The target is purine nucleoside phosphorylase from Bacillota: MILVSACLFGVNCRYDGKNSLSEQLREFLKNHDFVLACPEELGGKPTPREPNEIINGTGKDVLEGKARIKSKKGEDSTEEFLKGAYKALEIAKENKCEFAILKSKSPSCGYGRIYNGEFNGDKIRGNGVTAELLSQNGIKVFTEENLEEFFKEYEMHKS

The starting design is an 85-residue minibinder: DEFEEKLMLNFAIEALERYGKYFIVFKFRANEPPAVTFYSPSVTITVTPKGEFIVKFYEYLEEDVEIVEKLKKLFLKVLEKVKSQ

Here is the predicted structure of the unmutated complex.
């Protein structure tokens, strides 16, 4: 089973009310089992909503209580993001998801690189809070930026 | 079969484009049997390729009844579209 960020399938759940549809991913999914979710909406964030970044840290630091997630205006959404991350993990466990394909760079779903908390487009090495939590629980995380690697891993795992 | 997979995927795409904001989780099963499930805090809706709607209400909300009817109408439209291909 594959957990997929809903916006990558064309659901309008991005912070701005748009999507990040990946036609390649959607074509692959047509004959595979999958579950869609938006961790930020699972945590109670509306769509549309203010964009958020992790302040002075990564998703690991958020999970450890060492960092916060805030909007540019300073509104703190850390508890909503944590709630959404744990709900996404619960969904992944209930559906026996071995893979997750998450939206790149986001404070929730980013994997490998995320925005640095300065709201200036710059990035740091690290994971969003949901991506980190899923990875810590043995789920293999990919983004729309490395689908070729996902396809290879999935085919080898299936065989 | 391939027709049922195409039908259910196209239905899922159309439904999520129009009504995706009503749901927080969506599950697609390609076989055994093919099914699409829409989840909200108040309703679970499972749809099969035969057009069967299995609905579980956790709260009585008029908007949930309305969305079920909208999805039924949409299913029939998608079915006609896929048959013509």
């Amino acid at each position: 089973m594959i957990l997929v960020s809903a916006c990558l399938f064309g659901v309008n759940c991005r912070y701005d009310g748009k999507n990040s549809l990946s036609e390649q991913l959607r074509e692959f999914l047509k004959n595979h089992d999958f579950v869609l979710a938006c961790p930020e909406e699972l945590g109670g964030k509306p769509t549309p909503r203010e964009p958020n970044e992790i302040i002075n840290g990564t998703g690991k630091d958020v999970l450890e209580g060492k960092a916060r997630i805030k909007s540019k205006k300073g509104e703190d959404s850390t508890e909503e993001f944590l709630k959404g991350a744990y709900k996404a993990l619960e969904i992944a466990k209930e559906n026996k998801c071995e893979f997750a394909i998450l939206k790149s760079k986001s404070p929730s779903c980013g994997y490998g690189r995320i925005y640095n908390g300065e709201f200036n487009g710059d990035k740091i090495r690290g994971n969003g809070v949901t991506a980190e939590l899923l990875s810590q629980n043995g789920i293999k995380v990919f983004t729309e930026e490395n689908l070729e690697e996902f396809f290879k891993e999935y085919e080898m795992h299936k065989s | 079969d391939e027709f049922e997979e195409k039908l259910m995927l196209n239905f899922a795409i159309e439904a999520l484009e129009r009504y995706g904001k009503y749901f927080i989780v969506f599950k697609f099963r390609a076989n055994e049997p093919p099914a699409v499930t829409f989840y909200s805090p108040s309703v679970t809706i499972t749809v099969t390729p035969k057009g069967e709607f299995i609905v579980k209400f956790y709260e009585y909300l008029e908007e949930d009844v309305e969305i079920v009817e909208k999805l039924k109408k949409l299913f029939l439209k998608v079915l006609e579209k896929v048959k013509s291909q």

The site centres on the target strand from Phe34 to Ala37 and a neighbouring hydrophobic patch around Phe9 and Val11. The binder's first strand pairs with that strand through backbone hydrogen bonds, while its first helix covers the patch. All structures and binding effects here are computational predictions, with no experimental measurements behind them. Each variant alters the running best binder, initially the starting design.

How would you characterise the impact of Ile13Gln on the bound state?

Prediction: The bound state is destabilised. In the first helix, Ile13 rests against target Phe9 and Arg26. Glutamine keeps both contacts and adds a hydrogen bond to Arg26, which apparently does not compensate for placing a polar amide beside an aromatic ring.

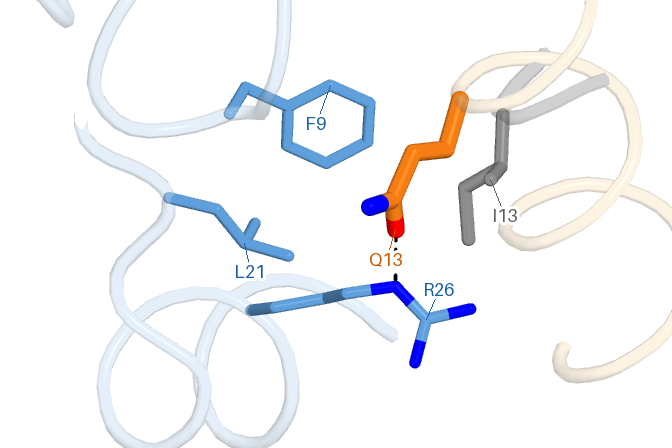
Ile13Gln near target Phe9, Leu21 and Arg26, with the old side chain gray, the new one orange and target residues blue. Each close-up shows one of several predicted models, with close polar atoms joined by dashes; the text goes by what most predictions agree on, which may be fewer bonds.

After Glu17Ala, does the binder bind the target more or less avidly?

Prediction: Far less avidly, it seems. Glu17, in the first helix, has no persistent target contact, yet the alanine variant cannot be placed reliably on the target. The contacts do not explain the loss.

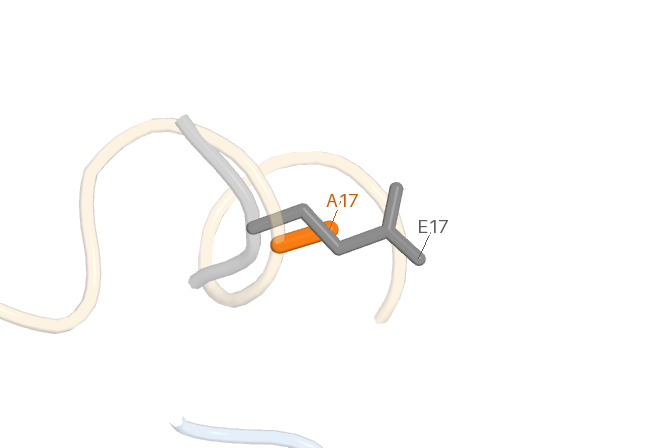
Glu17Ala, with no target residue near enough to draw.

How should the Phe28Leu + Ala30Val variant be ranked against the running best in binding the target?

Prediction: Far below it. Binder Phe28 lies against target Phe34 and pairs with its backbone. Ala30, in the following loop, touches target Asn31 and His32 and makes a backbone hydrogen bond to Asp33. The variant's bound arrangement is uncertain, and the loss cannot be assigned to either replacement alone.

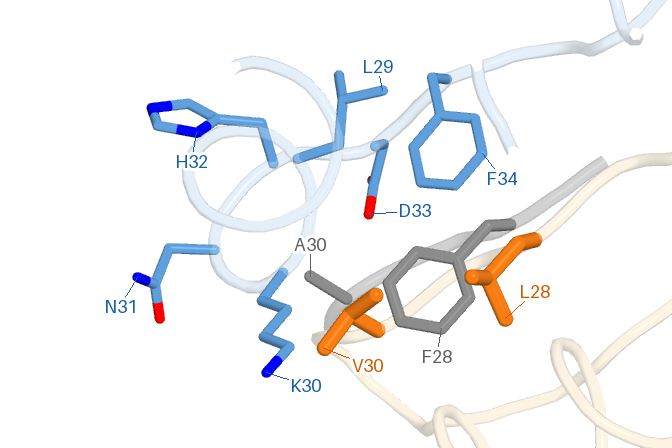
Phe28Leu + Ala30Val beside the target stretch from Leu29 to Phe34.

What does Val25Met do to the bound state?

Prediction: The bound state is destabilised. Val25, in the first strand, meets target Ile91, and methionine reaches target Val35 as well. The extra contact may be outweighed by giving up a compact, beta-branched residue well suited to a strand.

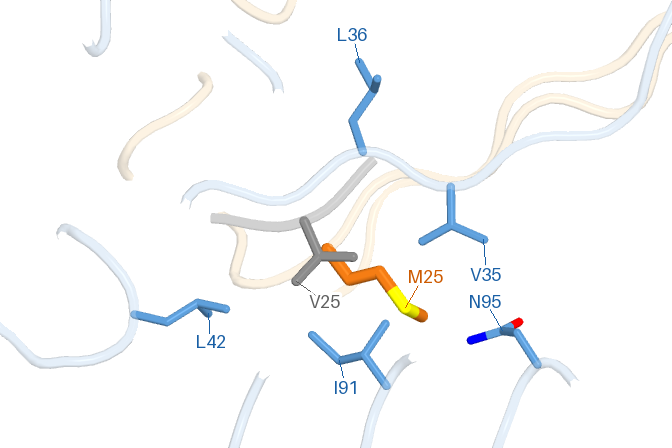
Val25Met with target Val35, Leu36, Leu42, Ile91 and Asn95.

Does Val25Gln make the binder bind more or less avidly?

Prediction: Less avidly, it seems. Glutamine still touches target Ile91, but elsewhere binder Leu16 loses its contact with target Phe9. As with methionine, a longer, more flexible side chain appears to suit this position less well than valine.

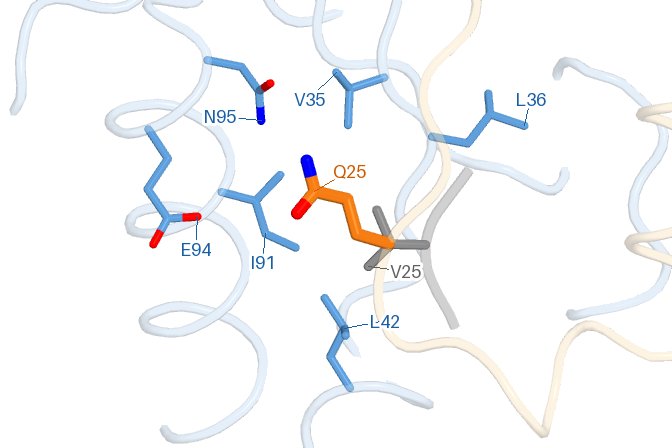
Val25Gln with target Val35, Leu36, Leu42, Ile91, Glu94 and Asn95.

Where does the Glu5Tyr variant rank against the running best?

Prediction: Below it. Near the start of the first helix, glutamate and tyrosine both merely graze target Lys30 and Asn31. The ring gains no packing, and the contacts leave the decline unexplained.

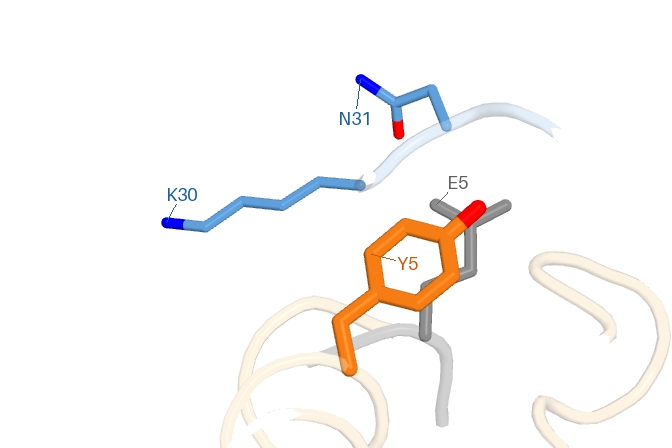
Glu5Tyr near target Lys30 and Asn31.

How does Ile24Tyr affect the bound state?

Prediction: The bound state is greatly destabilised. Ile24, in the first strand, only brushes target Leu36, Ala37 and Leu42, whereas tyrosine settles against Leu42. That closer contact does not account for the result; perhaps the bulky ring disturbs how the strand sits.

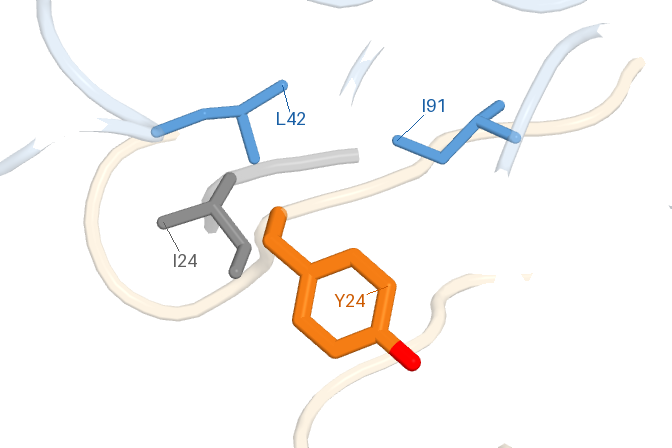
Ile24Tyr with target Leu42 and Ile91.

After Leu9Glu + Val25Ile, is the target bound more or less avidly?

Prediction: Less avidly, it seems. Leu9, in the first helix, contacts target Phe9 and Lys30, and glutamate retains only Lys30. Isoleucine at binder position 25 meets target Ile91 just as valine does. The lost hydrophobic contact is a plausible cause, though this pair alone cannot establish it.

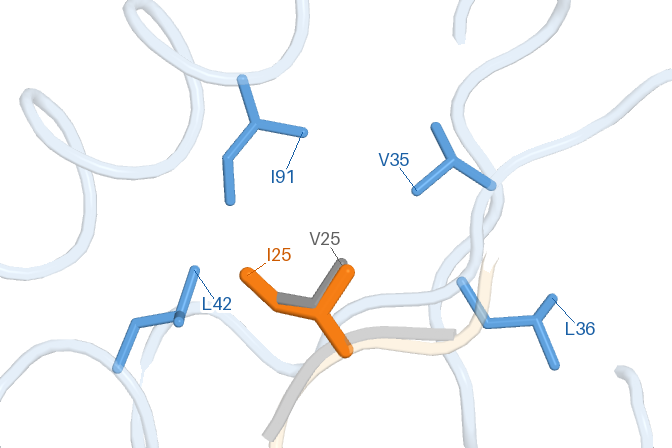
The Val25Ile replacement with target Val35, Leu36, Leu42 and Ile91.

How should Leu9Glu alone be ranked against the running best?

Prediction: Below it. Contact with target Phe9 again disappears while contact with Lys30 remains, so this replacement is unfavourable even without Val25Ile. A carboxylate near lysine seems a poor trade for leucine's cover of the aromatic ring.

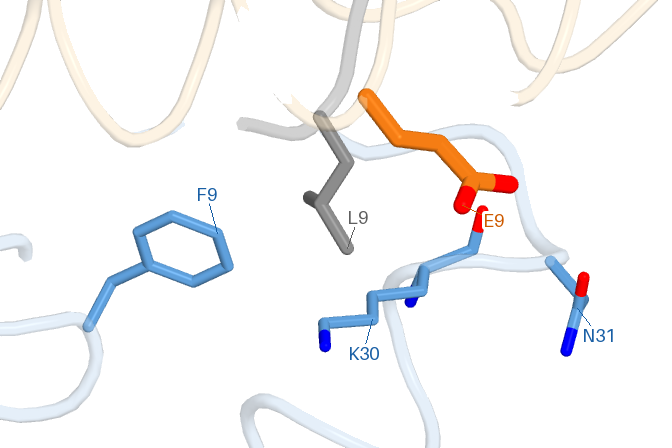
Leu9Glu with target Phe9, Lys30 and Asn31.

How would you characterise the impact of Ile13Ser on the bound state?

Prediction: The bound state is greatly destabilised. Serine scarcely reaches target Phe9 and Arg26, against which isoleucine sits closely. Together with the glutamine variant, this suggests that binder position 13 needs both bulk and hydrophobic character.

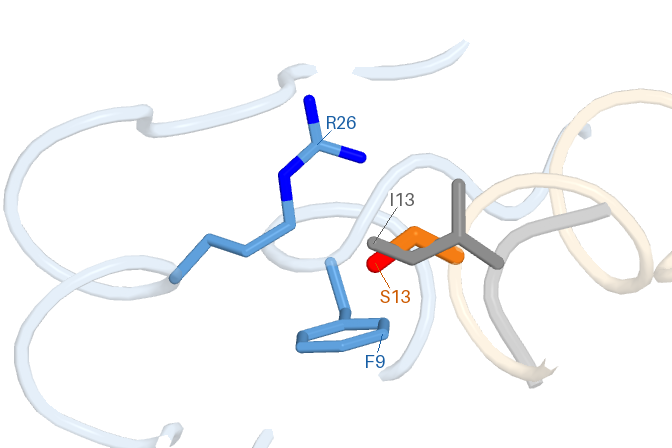
Ile13Ser with target Phe9 and Arg26.

After Leu9Phe, does the binder bind more or less avidly?

Prediction: Far more avidly, it seems, and this variant becomes the running best. Phenylalanine keeps leucine's contacts with target Phe9 and Lys30 and adds Arg26, Leu29 and Phe34. Its broad ring probably fills a hollow lined by hydrophobic residues and the aliphatic stems of arginine and lysine.

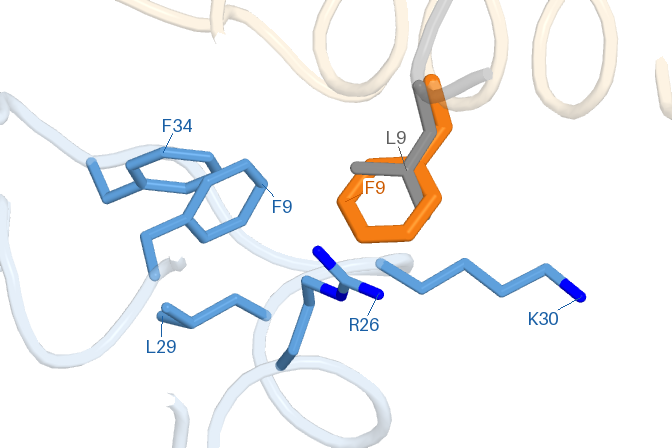
Leu9Phe with target Phe9, Arg26, Leu29, Lys30 and Phe34.

How does adding Glu5Arg + Leu16Ile rank against the running best?

Prediction: Above it, so both replacements are carried forward alongside Leu9Phe. In this background Glu5 has no lasting target contact, whereas arginine lies against target Asn31 and hydrogen bonds to it. Further along the helix, Ile16 keeps leucine's contacts with target Phe9 and Val11, while binder Val25 loses its contact with target Ile91. The new hydrogen bond may contribute, but neither replacement is tested alone.

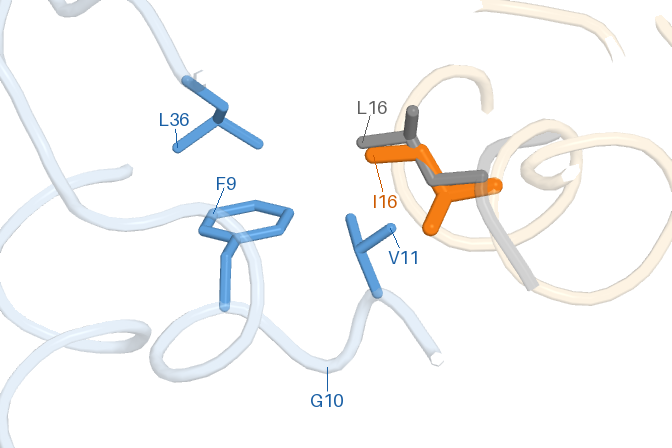
The Leu16Ile replacement with target Phe9, Gly10, Val11 and Leu36.

What is the impact of Arg29Lys on the bound state?

Prediction: The bound state is essentially unaltered, and arginine stays. At this first-strand position, both side chains are positively charged and only skim target Asp33, which may explain why they are interchangeable.

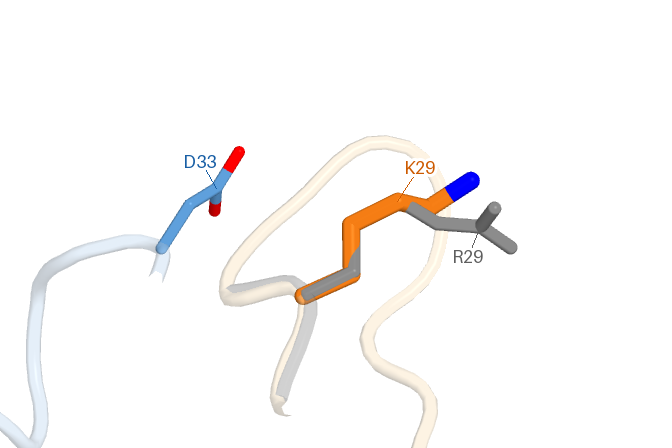
Arg29Lys near target Asp33.

With Val43Ile, is the target bound more or less avidly?

Prediction: Apparently neither; binding looks unchanged, and valine stays. This position lies in the binder's third strand, where neither residue makes sustained contact with the target, so the extra carbon presumably matters little.

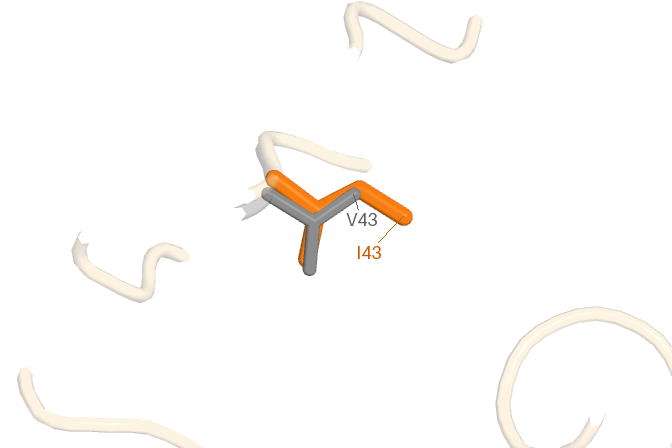
Val43Ile, with no target residue within drawing range.

How should the Ala12Leu variant be ranked against the running best?

Prediction: Above it, making this the new running best. Ala12, in the first helix, makes no consistent target contact, but leucine reaches target Phe9 and Phe34. The longer nonpolar side chain probably extends the hydrophobic cluster that binder Phe9 forms with those same rings.

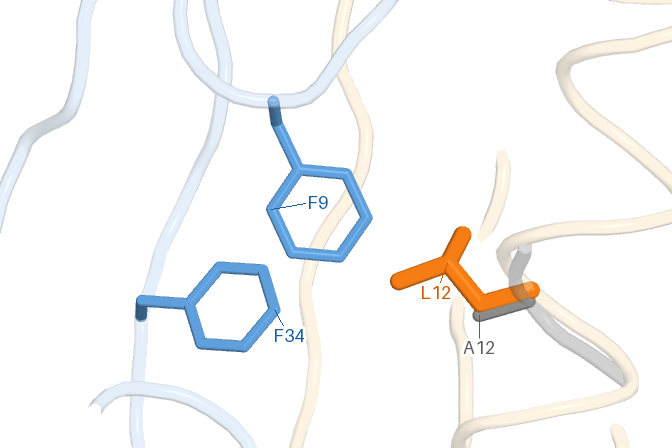
Ala12Leu with target Phe9 and Phe34.

How does Phe26Tyr affect the bound state?

Prediction: The bound state is about as stable as before, and phenylalanine stays. In the first strand, both residues lie against target Leu36 and hydrogen bond to it backbone to backbone. Tyrosine loses the contact with target Val11, but the preserved strand pairing and aromatic packing appear sufficient.

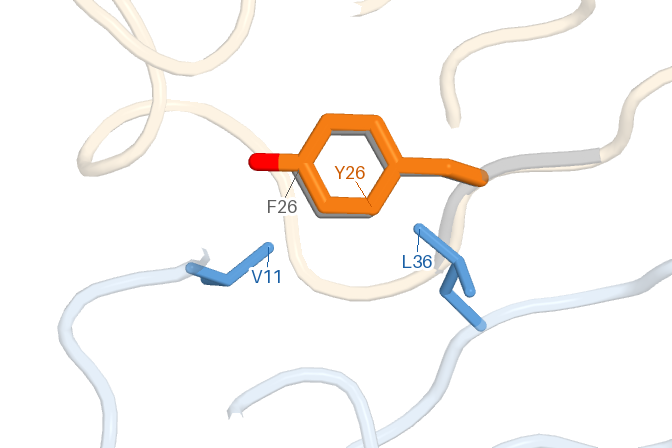
Phe26Tyr with target Val11 and Leu36.

The best design overall carries Glu5Arg + Leu9Phe + Ala12Leu + Leu16Ile. Its interface is modelled with confidence, and it is predicted to bind far better than the start.

Its sequence is: DEFERKLMFNFLIEAIERYGKYFIVFKFRANEPPAVTFYSPSVTITVTPKGEFIVKFYEYLEEDVEIVEKLKKLFLKVLEKVKSQ

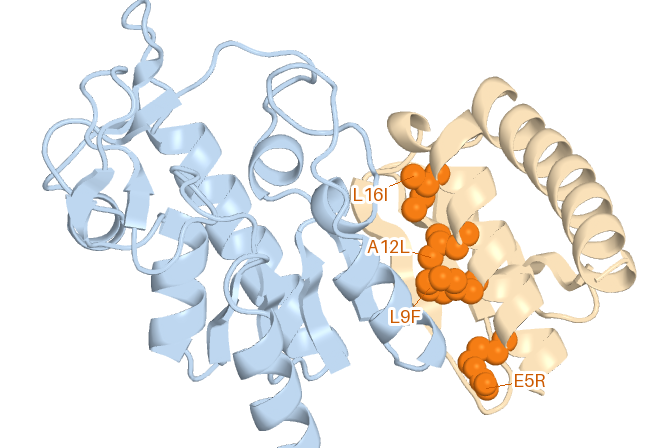
The final complex, with the target pale blue, the binder pale orange and side chains that differ from the start as orange spheres.

For this target, the predictions favour a helix that presents a full hydrophobic face to target Phe9 and its neighbours. On the binder, that means phenylalanine at position 9, leucine at 12, isoleucine at 13 and a branched aliphatic residue at 16. Arginine at 5 offers a hydrogen bond to target Asn31, although its predicted benefit is seen only together with Ile16.

The favoured design also keeps its strand paired with the target's, with aromatic binder residues 26 and 28 against target Leu36 and Phe34 respectively; either phenylalanine or tyrosine serves at 26. Binder Lys27 hydrogen bonds to target Asn95, and binder Ala30 sits against target Asn31 and His32.

The predictions argue against polar replacements at binder positions 9 and 13, long flexible side chains at 25, tyrosine at 5 or 24, alanine in place of Glu17, and the combination Phe28Leu + Ala30Val. An added contact is not enough in itself: the clearest predicted gains come from larger nonpolar side chains that reach both target Phe9 and Phe34.